The starting design was a nanobody modelled against a bacterial PhoP family transcriptional regulator, with all three CDRs and part of its framework resting on the target.

Target sequence: MSLSPTEFTLLRYFVINAGTVLSKPKILDHVWRYDFGGDVNVVESYVSYLRRKIDTGEKRLLHTLRGVGYVLREPR

Starting design: QVQLQESGGGLVQAGGSLRLSCAASGITSDDYIMAWYRQTPGKQRERIAIITSRGRTSYVDSVKGRFTISRDDAKNTMYLQMNSLIPEDTAVYYCNLLLLSSHQVNRFWGRGTQVTVSS

Computed backbone of the complex, before any changes:
Amino acid sequence: MSLSPTEFTLLRYFVINAGTVLSKPKILDHVWRYDFGGDVNVVESYVSYLRRKIDTGEKRLLHTLRGVGYVLREPR
Amino acid sequence: QVQLQESGGGLVQAGGSLRLSCAASGITSDDYIMAWYRQTPGKQRERIAIITSRGRTSYVDSVKGRFTISRDDAKNTMYLQMNSLIPEDTAVYYCNLLLLSSHQVNRFWGRGTQVTVSS
Repeated sequence: MSLSPTEFTLLRYFVINAGTVLSKPKILDHVWRYDFGGDVNVVESYVSYLRRKIDTGEKRLLHTLRGVGYVLREPR
Repeated sequence: QVQLQESGGGLVQAGGSLRLSCAASGITSDDYIMAWYRQTPGKQRERIAIITSRGRTSYVDSVKGRFTISRDDAKNTMYLQMNSLIPEDTAVYYCNLLLLSSHQVNRFWGRGTQVTVSS
């Protein structure tokens, strides 16, 4: 399955940091480094794109922690 | 080409232990997640544990504290140590690889190994 450059960078960032909660601003800064027009809502959009591509209907790996960020891990 | 081969399954009495192995070959990137899945007849395949290429692990609640996923980097082999087995652990266990390379994500499966836990 092919990923856009941004989708790939985002997924790789989650994999490297599996188990660690990553805030939207931290994700934005790491993945979109110099995107001054970027909104934290772009992070939500790309997490959604990744979920459709890699979270195939079994228990999710990408979890939203409302008000905090995202984490790649097994569900509790 | 990526190949995954499970071994170590068998019949064991409740309370016993087994260690599963998944030998992997053809991995072309340092960016991956390996996982153990299991499936009972009539149910969907369930992922129960993951280990990343950086050694980070995570487990579902039903196996946490009883199962340990590990990896031997030198042999490209993943293990699942299963302790305190109960009849509900009876399933076909599958090795899975999610590999990130060249702006692609690809999923690979082993053939599975049967684990049967008798009471």

Nothing here was measured: every structure and every effect on binding was a prediction. Residues are numbered sequentially along each chain, not by an antibody scheme.

CDR3 ran alongside the target's N-terminus, with His103 and Val105 making backbone hydrogen bonds to target Leu3 and Met1. The binder's Leu100 lay on a helix carrying Phe8, Leu11 and Arg12, while in CDR1, Asp31 formed a salt bridge with that arginine and Ile33 covered target Val15 and Leu72. CDR2 and the framework reached the target's Ile16 to Thr20, Glu58 to Leu61, and loop residues around Glu74.

Trial 1 changed Ser102 to Gly in CDR3, and the predicted effect on target engagement was negligible. Serine had only grazed target Phe8, and glycine did the same. Elsewhere, binder Thr52 picked up a contact with target Val15. The serine hydroxyl appeared to contribute little, and the baseline was kept.

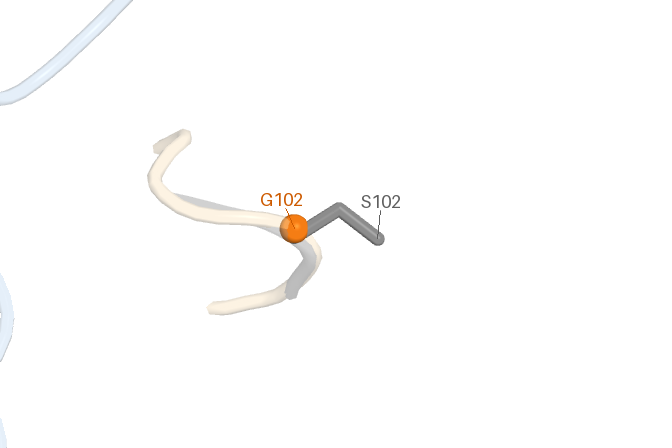
Ser102 to Gly, with the old side chain gray and the new residue orange; target residues, blue in these close-ups, are too distant to be drawn here. Each close-up shows one of several predicted models, with close polar atoms joined by dashes; the text counts only contacts that most of the models share.

Trial 2 combined Asp31 to Trp in CDR1 with Ile50 to Val in CDR2. With both included, the binder was predicted to fall far below the baseline, and it could not be placed reliably on the target. Asp31 had paired with target Arg12, and Ile50 had rested on target Leu61 and Glu74. Tryptophan removed a charge and added bulk, while valine shortened a packing side chain; either could have been responsible.

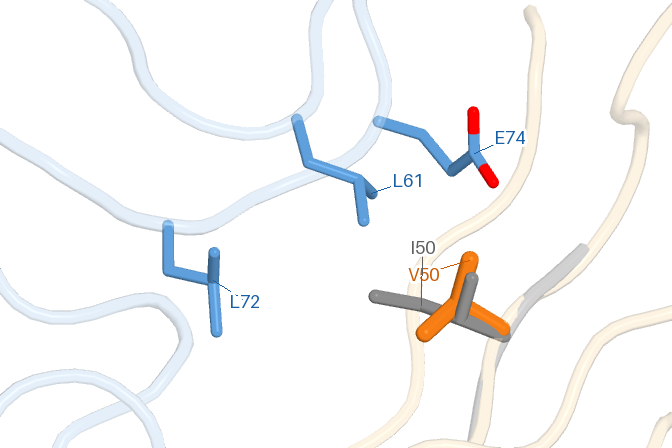
Ile50 to Val, with target Leu61, Leu72 and Glu74.

Trial 3 made Tyr32 to Arg in CDR1 and Leu100 to Phe in CDR3. The baseline was expected to be much the better binder, and the variant had no dependable pose. Tyr32 had merely brushed target Val15, whereas Leu100 had fitted against Phe8, Leu11 and Arg12. A rigid ring may have been too large there, or the new arginine unwelcome near target Arg12, but the two were not separated.

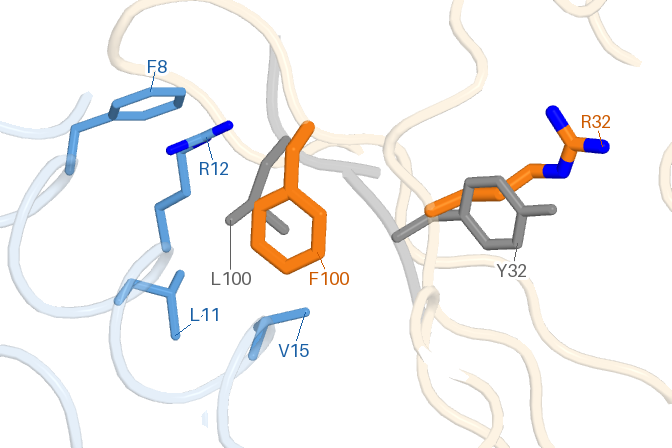
Leu100 to Phe and Tyr32 to Arg, laid onto the earlier pose, with target Phe8, Leu11, Arg12 and Val15.

In trial 4, Arg56 to Lys in CDR2 retained the baseline's predicted affinity. Arginine had hydrogen-bonded to target Thr20 and the backbone of Ile16 and Ala18, and had leaned on Asn17 and Ala18. Lysine kept only the packing against Ala18. Those hydrogen bonds seemed to be worth little, perhaps because water could replace them. The baseline did not change.

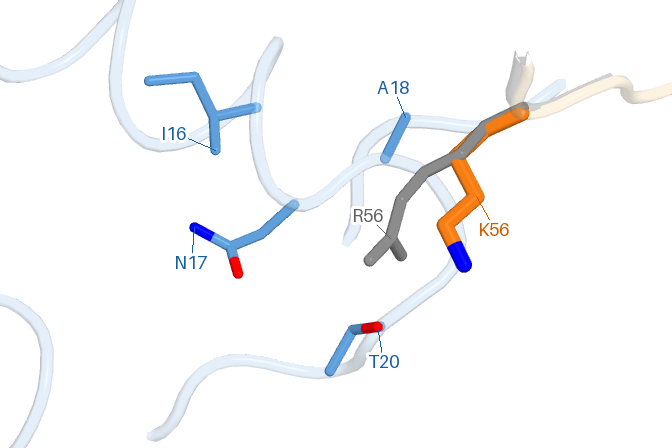
Arg56 to Lys, with target Ile16, Asn17, Ala18 and Thr20.

Trial 5, Ser58 to Arg in CDR2 with Val105 to Pro in CDR3, left a far weaker predicted binder with no settled position on the target. Ser58 had sat against target Arg73 and Glu74, hydrogen-bonding to the latter's backbone. Val105 had paired with the Met1 backbone and nestled among Met1, Leu3, Leu11 and Ile54. Proline has no amide hydrogen for backbone pairing, and arginine needs much more room than serine, so both were plausible causes.

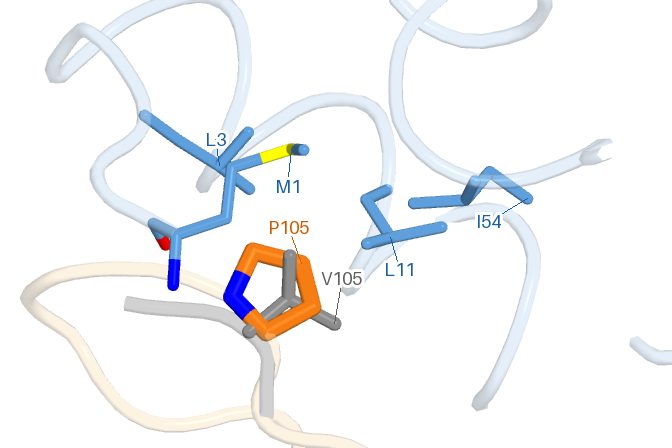
Val105 to Pro, laid onto the earlier pose, with target Met1, Leu3, Leu11 and Ile54.

Trial 6 paired Ile33 to Thr in CDR1 with His103 to Val in CDR3. Predicted engagement was sharply reduced, and no trustworthy complex emerged. Ile33 had covered target Val15 and Leu72, a hydrophobic surface that a smaller, polar threonine would probably suit less well. His103 had bonded to the Leu3 backbone and lain against Phe8, which valine might not cover as well. Neither mutation was tested alone.

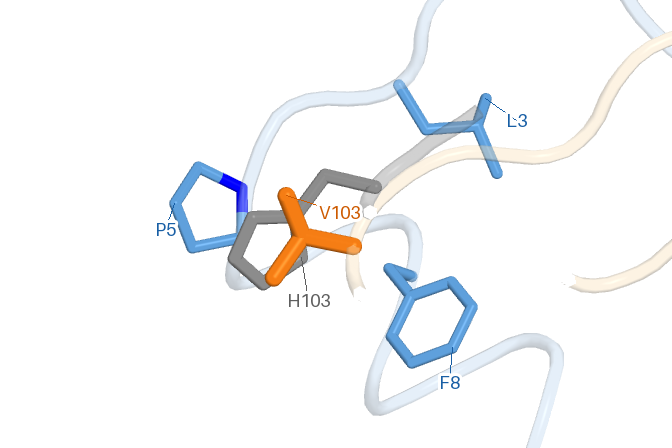
His103 to Val, with target Leu3, Pro5 and Phe8.

Trial 7 introduced Asp31 to Thr together with Arg56 to Lys, and the binder was predicted to outbind the baseline. Position 31 gave up its salt bridge with target Arg12 and packed against Val15 instead, while Lys56 only skimmed Ala18. Since Lys56 alone had been neutral, the gain probably came from Thr31, whose methyl group could suit the nonpolar valine. Both mutations entered the new baseline.

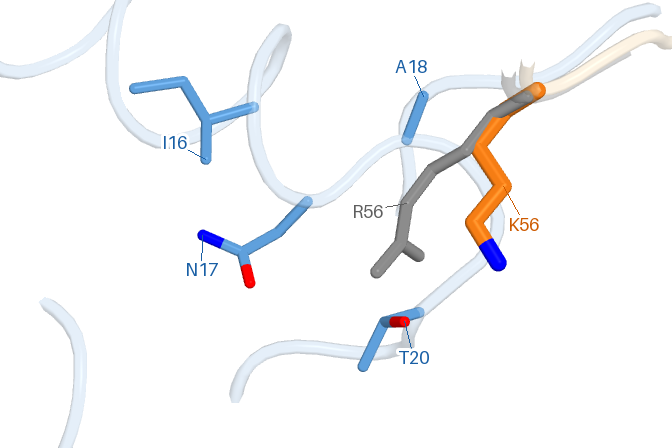
Arg56 to Lys, with target Ile16, Asn17, Ala18 and Thr20.

Trial 8 tested Leu100 to Lys alone. The baseline was the far better binder in the prediction, and the variant found no reliable pose. Leucine had lain against target Phe8, Leu11 and Arg12. Lysine would bring a positive charge onto that largely hydrophobic patch, next to an arginine. This single mutation suggested that Leu100 was an anchor of the interface.

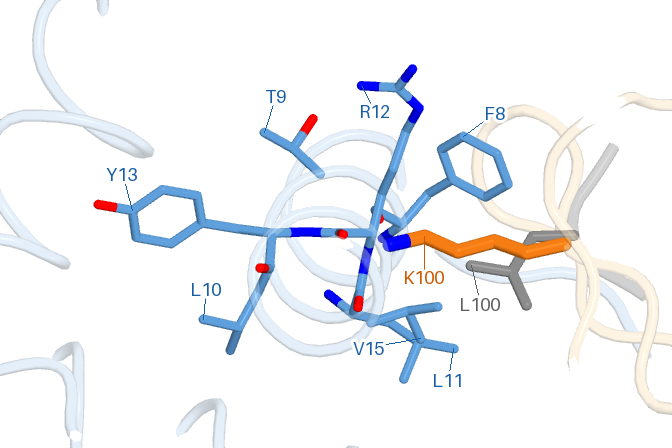
Leu100 to Lys, laid onto the earlier pose, with target residues including Phe8, Leu11, Arg12 and Val15.

In trial 9, Gln104 to Met in CDR3 left computed affinity about where it was. Glutamine had made only glancing contact with target Met1, Ser2 and Phe8, and methionine settled more firmly on Met1 and Ser2. Extra packing against the end of the chain apparently offered little, and Gln104 stayed.

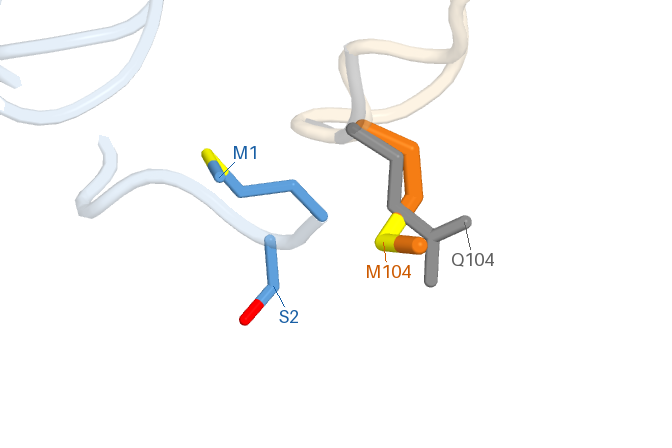
Gln104 to Met, with target Met1 and Ser2.

Trial 10, Ser58 to Arg with Leu100 to Pro, gave a much weaker predicted binder whose placement was uncertain. The mutations replaced the small residue beside target Arg73 and Glu74 and the leucine on Phe8, Leu11 and Arg12. Proline would reach less far and constrain the CDR3 backbone, though its share of the loss could not be told from that of Arg58.

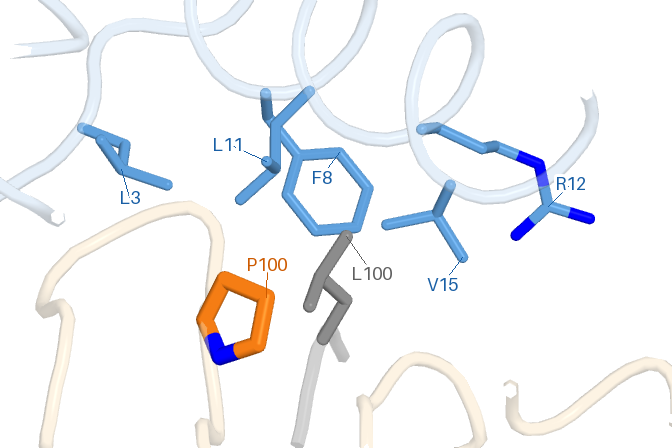
Leu100 to Pro, with target Leu3, Phe8, Leu11, Arg12 and Val15.

Trial 11 made two CDR2 mutations, Thr52 to Ser and Ser58 to Arg. Modelled engagement dropped steeply, again without a credible pose. Thr52 had been only loosely in touch with target Val15 and Ala18, so losing its methyl group seemed the milder change. Arg58, present in three such losses but never tried alone, was the likelier cause; it may have crowded the target loop or been repelled by Arg73.

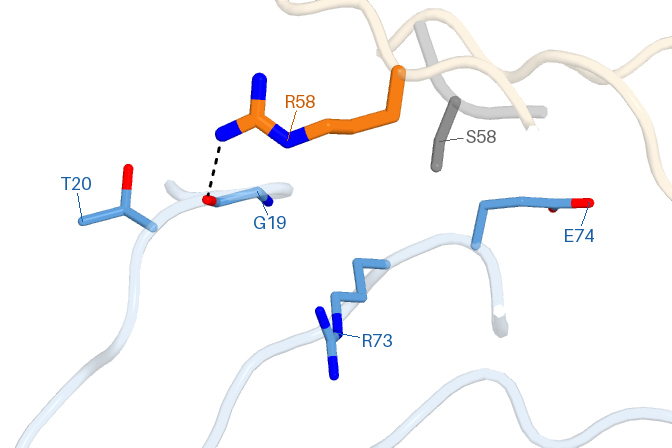
Ser58 to Arg, with target Gly19, Thr20, Arg73 and Glu74.

Trial 12 changed Ser101 to Glu and Ser102 to Asn in CDR3. With this pair, the binder was expected to outperform the baseline. Both positions only grazed target Phe8, before and after. Elsewhere, binder Thr31 gained packing against target Arg12, and binder Arg107 lost its hydrogen bond to the Ile54 backbone. These contacts did not clearly explain the gain, and neither mutation could be credited alone. Both were carried forward.

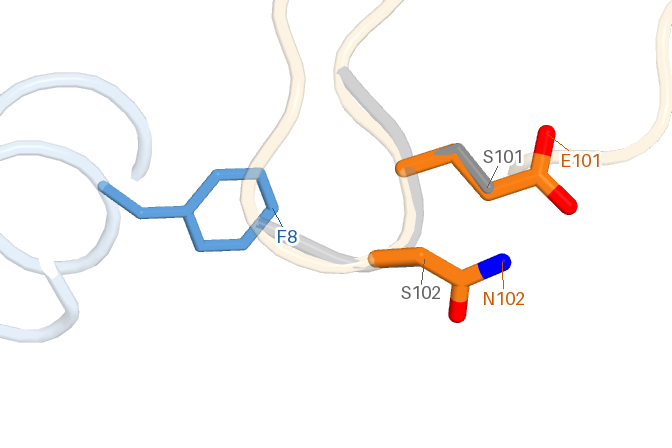
Ser101 to Glu and Ser102 to Asn, with target Phe8.

In trial 13, Asn106 to Asp in CDR3 produced a variant that matched the baseline in predicted binding. Aspartate kept the hydrogen bond that asparagine had made to the backbone of target Met1. The two are similar in shape and both accept hydrogen bonds, which may be why the charge mattered little. Asn106 was kept.

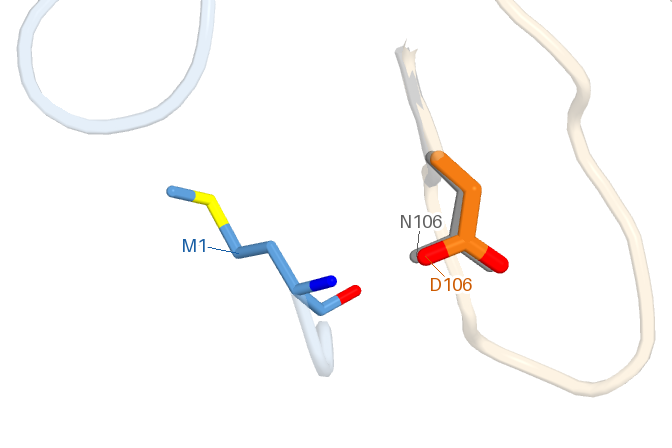
Asn106 to Asp, with target Met1.

In trial 14, Ser58 to Gln with Val105 to Ile greatly diminished predicted affinity. Gln58 still lay against target Arg73 and Glu74 but lacked serine's backbone hydrogen bond. Ile105 kept its backbone pairing with Met1 and its packing on Met1 and Leu3, yet no longer reached Leu11 or Ile54. Binder Gln104 gained contact with Met1, but Ile50, Lys56 and Asn106 lost their contacts with target Leu61, Ala18 and Met1, respectively. One or both larger side chains may have kept the binder from seating fully.

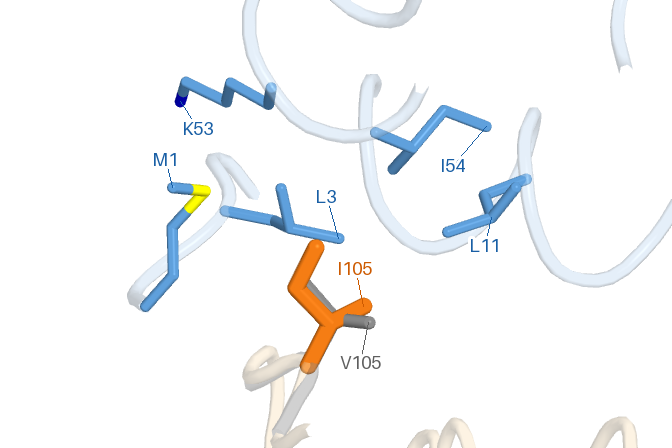
Val105 to Ile, with target Met1, Leu3, Leu11, Lys53 and Ile54.

Trial 15, Leu98 to Met in CDR3, left a stronger predicted binder. Neither side chain touched the target consistently. Elsewhere, binder Arg107 regained its hydrogen bond to the target's Ile54 backbone, binder Arg54 no longer sat near the like charge of target Arg12, and Asn106 lost its bond to Met1. The effect was presumably indirect, perhaps through the way the flexible methionine supported the loops. Met98 joined the baseline.

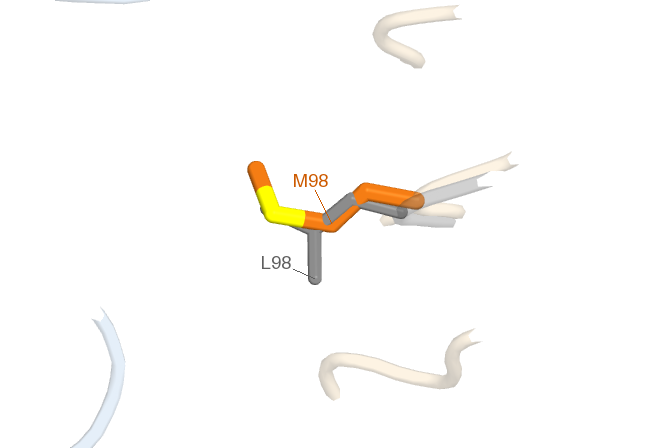
Leu98 to Met, with no target residue near enough to be drawn.

Trial 16 combined Leu100 to Val and His103 to Gly, and predicted engagement fell far below the baseline. Val100 still met target Phe8 and Leu11 but no longer Arg12. Gly103 preserved the backbone bond to Leu3 but lost histidine's packing on Pro5 and Phe8. Binder Asp30 gained a salt bridge with Arg12, and Val60 lost contact with target Glu74. Backbone pairing and a new charge pair apparently could not make up for thinner coverage of the helix.

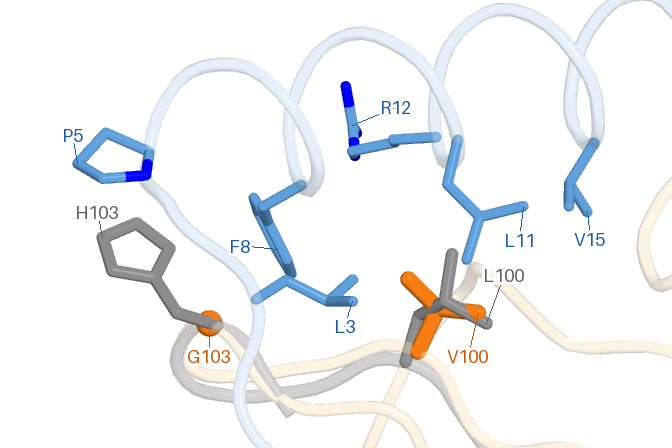
His103 to Gly and Leu100 to Val, with target Leu3, Pro5, Phe8, Leu11, Arg12 and Val15.

The best design was that of trial 15, carrying Asp31 to Thr, Arg56 to Lys, Leu98 to Met, Ser101 to Glu and Ser102 to Asn. It was predicted to bind far better than the start, with a confidently modelled interface in which Thr31 hydrogen-bonded to target Arg12 and packed against Val15.

Final design: QVQLQESGGGLVQAGGSLRLSCAASGITSDTYIMAWYRQTPGKQRERIAIITSRGKTSYVDSVKGRFTISRDDAKNTMYLQMNSLIPEDTAVYYCNLMLLENHQVNRFWGRGTQVTVSS

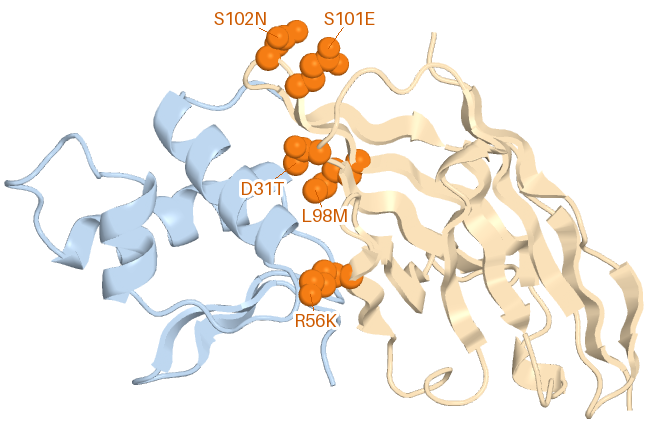
The final complex, with the target pale blue, the binder pale orange and the side chains that differ from the start as orange spheres.

For this target, the predictions favored close, mostly nonpolar coverage of the helix bearing Phe8, Leu11, Arg12 and Val15. Leucine at binder position 100 had the most direct support, and a small, uncharged threonine at 31 appeared preferable to aspartate. Evidence from paired mutations also favored keeping His103 and Val105, which combined packing with backbone bonds to the target's N-terminus, hydrophobic Ile33 and Ile50 over Val15, Leu72 and Leu61, and a small hydrogen-bonding Ser58 beside Glu74.

Positions 56, 102, 104 and 106 tolerated the substitutions tried, and gains came from CDR3 positions with little or no target contact: Met98, and Glu101 with Asn102. The predictions argued against a positive charge at 100 and, less certainly, against long side chains at 58, proline at 100 or 105, and resizing the side chains that already fitted the target's hydrophobic surface.